Student: How does an antibody grip a surface where acidic and basic side chains surround patches of hydrophobic helix? The target is the putative cation transport regulator ChaB.

Target: MPYKDNASLPDAVQHVLPEHAQAIYREAFNHAWEEYKHASDRRGDQGREETAHKVAWSAVKQTYKKGDDDKWHPK

Starting antibody Fv: VH: EVKLQQSGAELARPGTSVKLSCKASGYTFTSYSMQWIKQRPGQGLEWIGAVNPRSGDTRFSQKFKGKATLTADKSSSTAYMQLSSLSSEDSAVYFCARGPSAYSEYFLRGFDYWGQGTSVTVSA VL: DIVMTQSQKFMSTSIGDRVSITCKASQNVGLLLAWYQQKPGQSPKLLIYSATNRFTGVPDRFIGSESGTDFTLTISNMQSEDLADYFCQQSHRLPYAFGAGTKLELK

Tutor: It has to reconcile charge with shape. Every structure and binding outcome here is computed, not measured. Numbering is sequential along each chain, and residues without a heavy-chain or light-chain label are the target's.

Student: Round one makes heavy-chain A102F and light-chain H92N. The alanine touches A12, V16 and W57; the histidine touches P10 and pairs backbones with D11. What is the net effect on binding?

Tutor: A large predicted loss, with no reliable pose. Phenylalanine may overfill the alanine's space, though either substitution could be responsible.

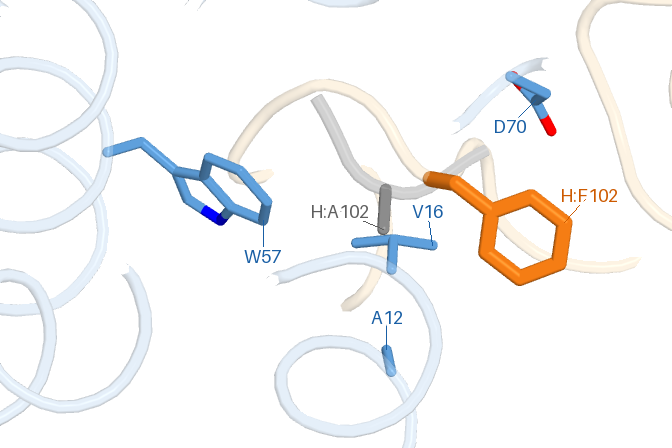
Heavy-chain A102F near A12, V16 and W57, with old side chains gray, new ones orange and target residues blue. Each close-up shows one of several predicted models, with close polar atoms joined by dashes; a bond that most other predictions lack is treated as absent in the text.

Student: Heavy-chain E105 lies against H53 and K54, and light-chain L94 against D11. What are heavy-chain E105G and light-chain L94Y likely to do?

Tutor: Likely diminish binding sharply. The pose becomes uncertain, perhaps because glycine loosens the loop or tyrosine crowds D11.

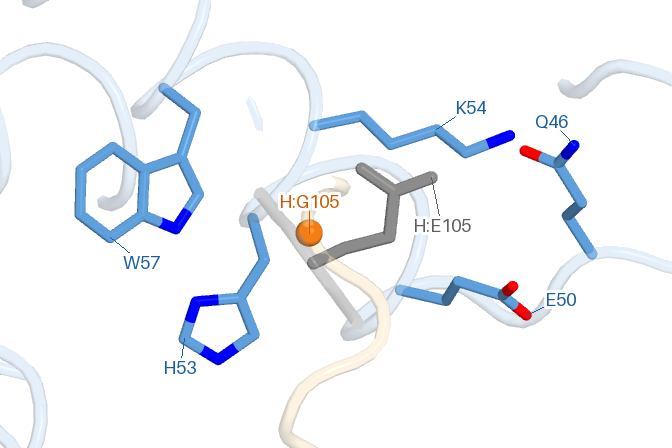
Heavy-chain E105G near H53 and K54.

Student: Is binding worse or better with heavy-chain N52P and E105P? The asparagine hydrogen-bonds to D70, and the glutamate still touches H53 and K54.

Tutor: Much worse, most likely, with no dependable pose. Proline cannot replace either polar side chain and may distort both loops.

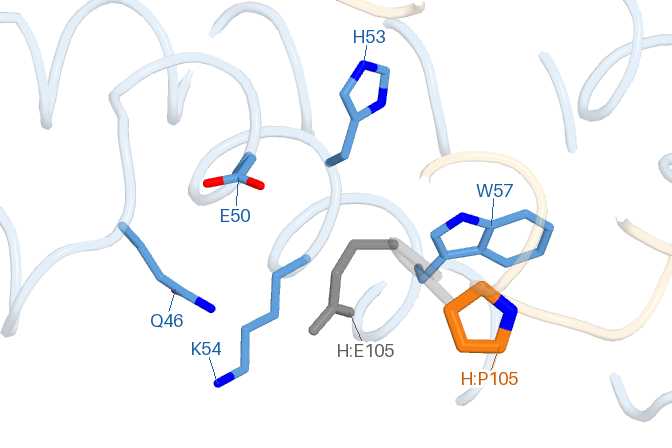
Heavy-chain E105P overlaid on the earlier pose, near H53 and K54.

Student: Next come heavy-chain S104E and light-chain L31R. Their backbones currently hydrogen-bond to W57 and E49, respectively. What is the net effect?

Tutor: A predicted gain, so both enter the running best. The glutamate keeps its backbone bond, packs against W57 and forms a salt bridge with K61. The arginine lies along D45, Q46 and E49, plausibly suiting that acidic patch. Their contributions cannot be separated here.

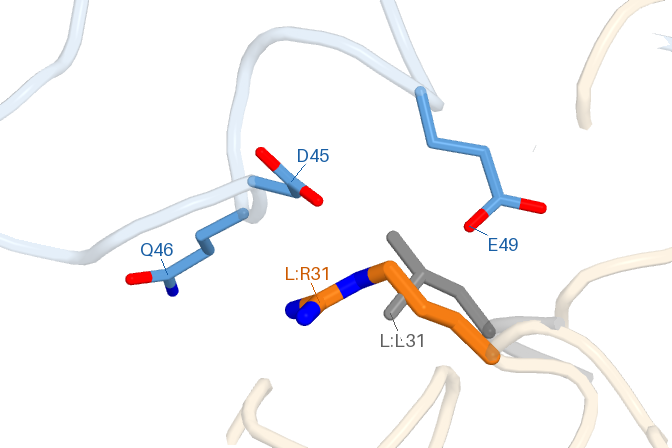
Light-chain L31R beside D45, Q46 and E49.

Student: Heavy-chain E104S would undo that glutamate at W57 and K61, while light-chain N53K replaces a hydrogen-bond partner of E50. What are they likely to do?

Tutor: Likely weaken binding greatly, leaving no trustworthy pose. Lysine near E50 sounds attractive, so charge offers an incomplete explanation.

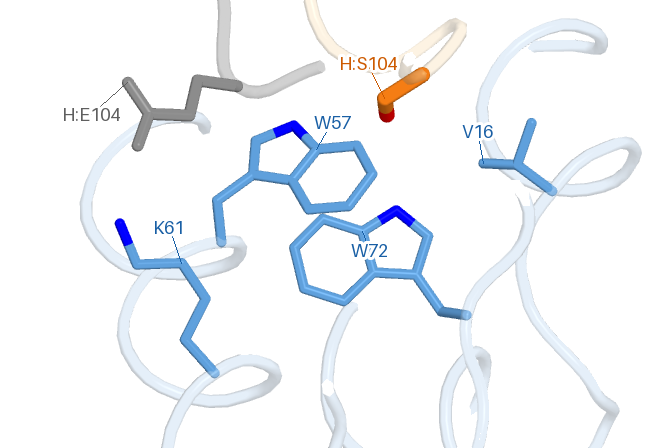
Heavy-chain E104S overlaid on the earlier pose, near W57 and K61.

Student: Worse or better with light-chain R31E and L94R? The arginine contacts D45, Q46 and E49, and the leucine D11.

Tutor: Far worse, most likely, and the pose is unresolved. Glutamate may be repelled by the acidic patch, though the leucine's replacement could also matter.

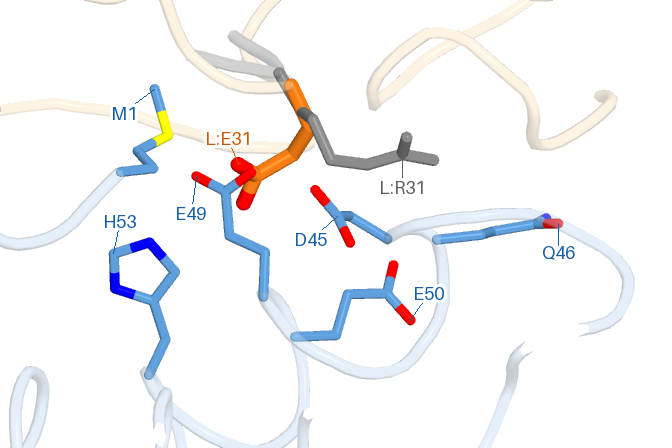
Light-chain R31E overlaid on the earlier pose, near D45, Q46 and E49.

Student: What is the net effect of light-chain R31P and H92D, replacing that same arginine and the histidine at P10 and D11?

Tutor: A steep predicted loss, without a credible pose. Proline removes a positive charge near acids, and aspartate adds a negative one near D11; either might hurt.

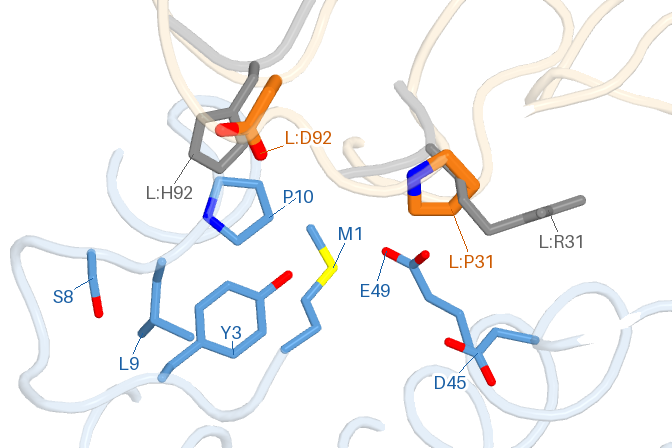
Light-chain H92D and R31P overlaid on the earlier pose, near P10, D45 and E49.

Student: Heavy-chain E104 pairs with K61, and light-chain R93 hydrogen-bonds to the backbone of A7, S8 and L9. What are heavy-chain E104R and light-chain R93Y likely to do?

Tutor: Likely diminish binding severely. No pose is convincing. Arginine might repel K61, and tyrosine cannot offer the old arginine's fan of hydrogen-bond donors.

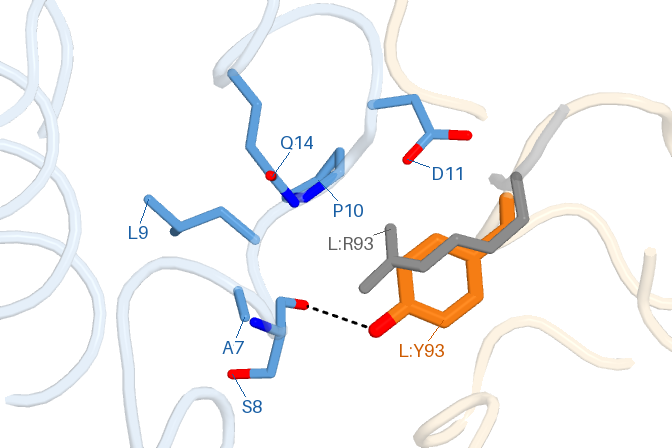
Light-chain R93Y near A7, S8 and L9.

Student: Worse or better with heavy-chain F107H and light-chain V29A? The phenylalanine nestles among P10, A12, V13 and H53; the valine only grazes M1.

Tutor: Much worse, most likely. Neither replacement keeps steady contact, and heavy-chain R59 loses its salt bridge to D11. I suspect histidine is too polar for that hydrophobic patch, although it is not tested alone.

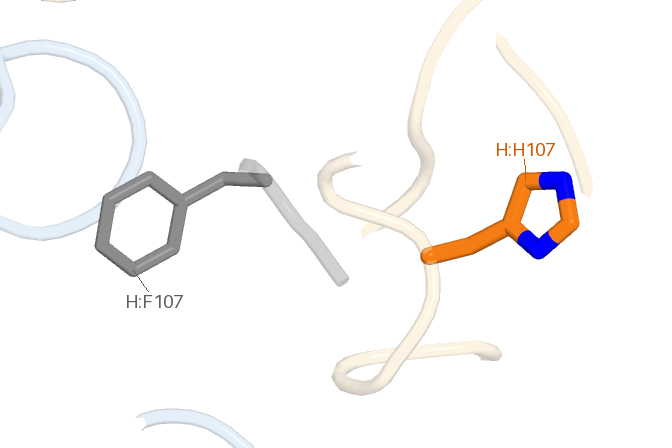
Heavy-chain F107H, with the old binder overlaid on the new pose and no target residue close enough to draw.

Student: What is the net effect of heavy-chain N52I alone, where asparagine hydrogen-bonds to D70?

Tutor: A large predicted loss, with no reliable pose. Isoleucine, like proline earlier, has no side-chain donor, so D70 probably needs a polar partner here.

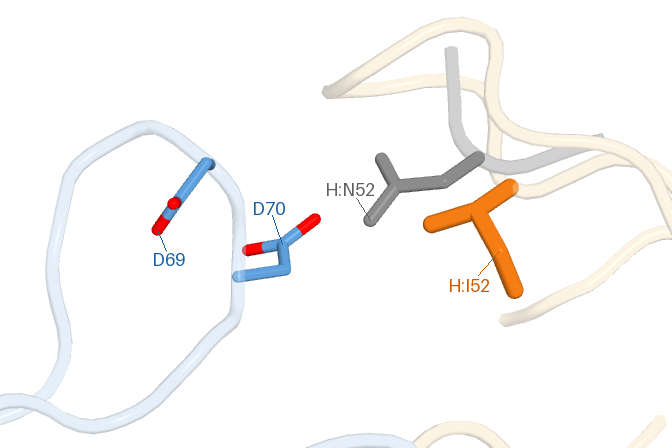
Heavy-chain N52I near D69 and D70.

Student: Heavy-chain S55 touches D69, and heavy-chain Y103 rests on K66 and W72. What are S55R and Y103R likely to do?

Tutor: Likely reduce binding greatly. Heavy-chain R55 touches D69 without forming a salt bridge, while heavy-chain R103 only brushes K66. Trading an aromatic ring for positive charge beside lysine is a plausible cause.

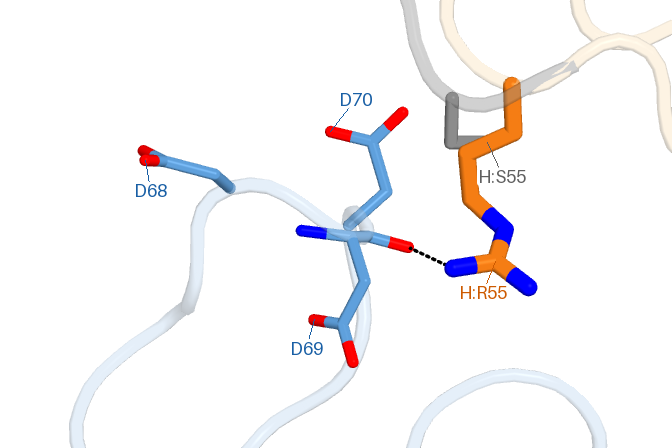
Heavy-chain S55R near D68, D69 and D70.

Student: Worse or better with heavy-chain D57R and light-chain R31H? The aspartate hydrogen-bonds to H15, and the arginine lines the acidic patch.

Tutor: Far worse, most likely, with the pose in doubt. H15 may miss its acceptor, and a mostly neutral histidine may complement the acids poorly.

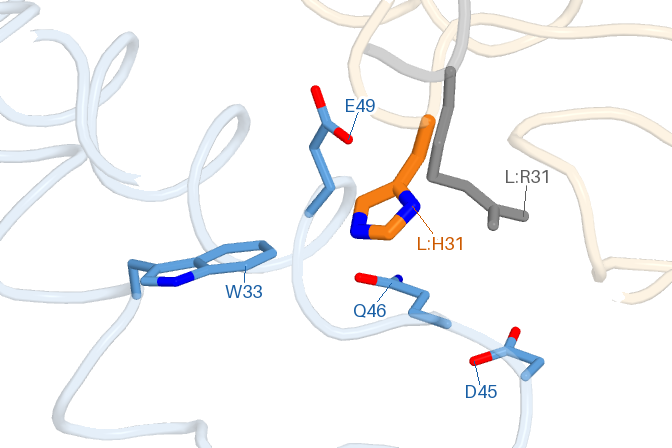
Light-chain R31H near D45, Q46 and E49.

Student: Now heavy-chain R54K joins E104S. The arginine forms salt bridges with D68 and D70, and the glutamate with K61. What is the net effect?

Tutor: A predicted loss. Lysine keeps only the D70 bridge, and serine scarcely reaches W57. Arginine's broader tip may span the acids better, but the blame cannot be assigned.

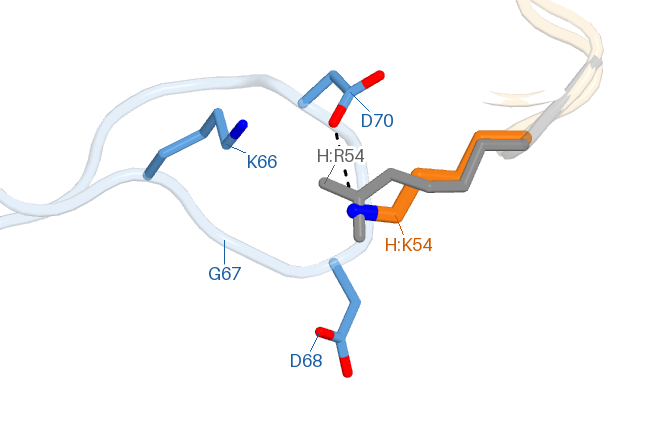
Heavy-chain R54K near D68 and D70.

Student: Heavy-chain G99 has no steady target contact, while heavy-chain L108 touches E50 and H53. What are G99R and L108G likely to do?

Tutor: Likely enhance binding, and both join the running best. Neither new residue holds contact, and heavy-chain E104 loses its backbone bond to W57 and its K61 bridge. The contacts do not explain the gain; perhaps the CDR-H3 loop settles differently.

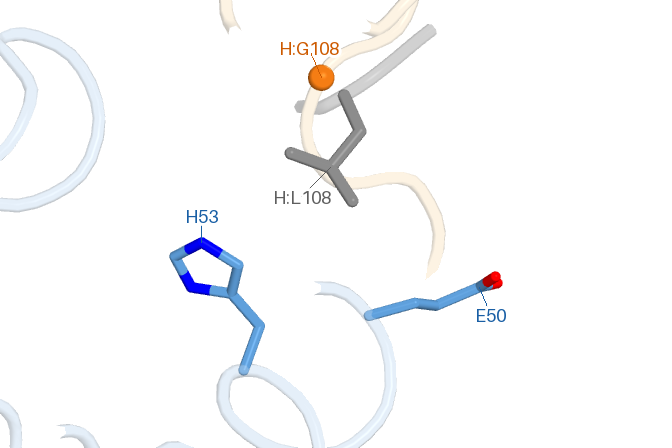
Heavy-chain L108G near E50 and H53.

Student: Worse or better with heavy-chain E104S alone? The glutamate now touches W57, K61 and W72, and forms a salt bridge with K66.

Tutor: Better, most likely, so serine returns to the running best. Its backbone hydrogen-bonds to H53, while heavy-chain A102 gains a backbone bond there and packs against A12 and V13. Some contacts to D11 disappear. A small residue may let the altered loop sit closer. The earlier setbacks with this substitution involved a different loop sequence and a second change.

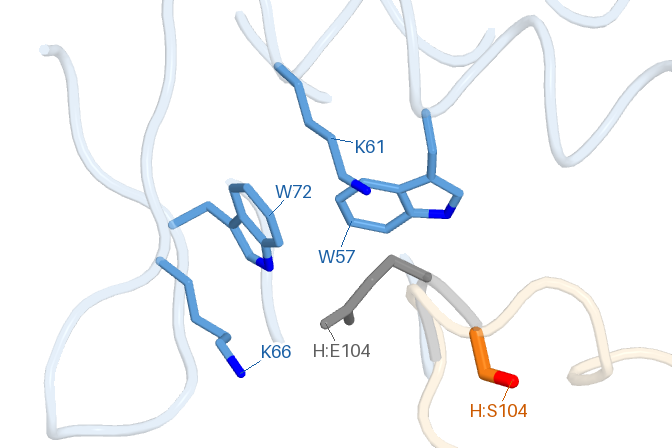
Heavy-chain E104S near W57, K61, K66 and W72.

Student: What is the net effect of heavy-chain S55I and light-chain R93L? The serine touches D69; the arginine bonds to the backbone of A7 and L9 and forms a salt bridge with D11.

Tutor: A predicted loss. Isoleucine touches D69 and D70, leucine merely rests against D11, and heavy-chain Y103 loses its hydrogen bonds to K66 and D70. Hydrophobic contact probably repays those polar bonds poorly.

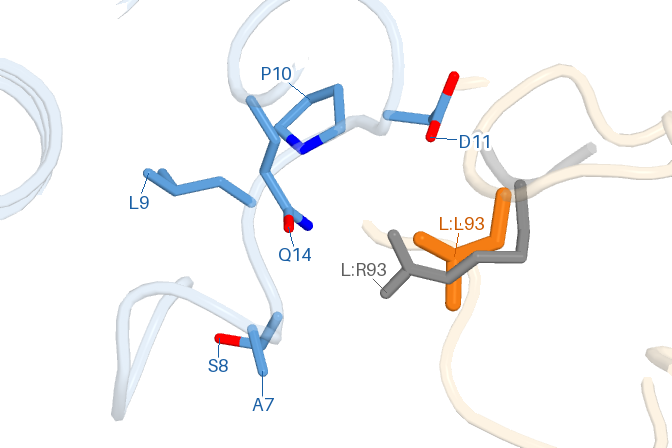
Light-chain R93L near A7, L9 and D11.

Student: What are light-chain H92F and R93G likely to do? The histidine touches P10 and bonds to the backbone of S8 and D11; the arginine holds A7, L9 and D11.

Tutor: Likely diminish binding sharply, leaving no dependable pose. Both side chains lose their hydrogen-bonding ability, which may release this stretch of the target.

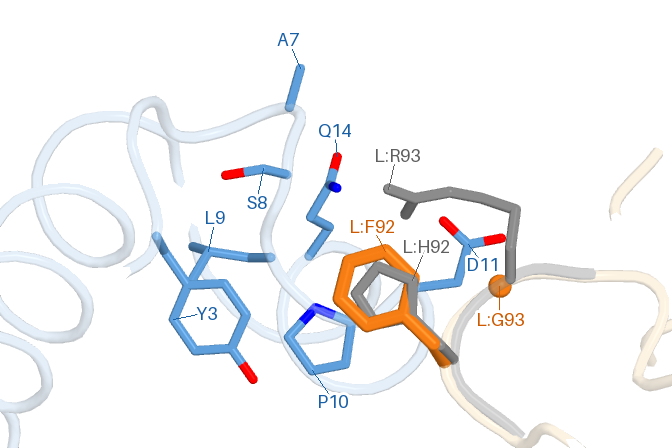
Light-chain H92F and R93G overlaid on the earlier pose, near A7, S8, P10 and D11.

Student: Which design is best overall?

Tutor: The one carrying heavy-chain G99R and L108G with light-chain L31R, whose arginine now packs against W33. It has a confidently modelled interface and far better predicted binding than the start.

Final design: VH: EVKLQQSGAELARPGTSVKLSCKASGYTFTSYSMQWIKQRPGQGLEWIGAVNPRSGDTRFSQKFKGKATLTADKSSSTAYMQLSSLSSEDSAVYFCARRPSAYSEYFGRGFDYWGQGTSVTVSA VL: DIVMTQSQKFMSTSIGDRVSITCKASQNVGRLLAWYQQKPGQSPKLLIYSATNRFTGVPDRFIGSESGTDFTLTISNMQSEDLADYFCQQSHRLPYAFGAGTKLELK

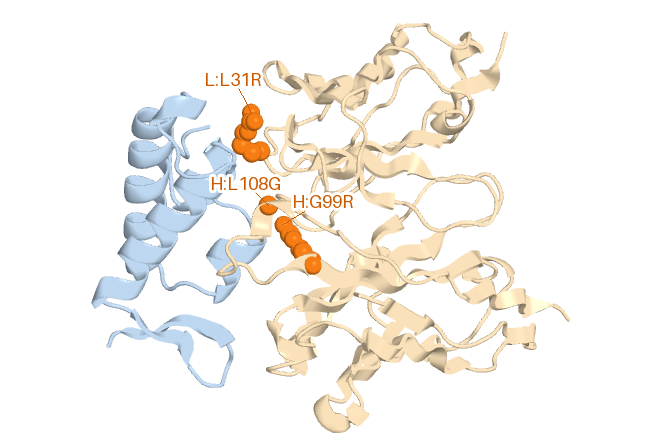
The final complex, with the target pale blue, the binder pale orange and side chains differing from the start as orange spheres.

Student: What does this target want from a binder?

Tutor: The predictions favor a hydrophobic center with polar anchors around it. Heavy-chain F107 covers P10, A12, V13 and H53, and heavy-chain Y103 lies against W57, K66 and W72. In the final loop, small heavy-chain A102 and S104 offer backbone bonds to H53, while heavy-chain E105 pairs with K54.

Around that center, they favor heavy-chain N52 and R54 at D70, heavy-chain D57 at H15, and arginine at light-chain 31. Light-chain H92 and R93 supply hydrogen bonds along A7 to D11.

They disfavor prolines at these contacts, bulk at heavy-chain 102, loss of the central aromatics, and hydrophobic replacements for polar anchors. Most of this is inferred from paired substitutions; the clearest evidence is for asparagine at heavy-chain 52 and, in the final loop, serine at heavy-chain 104.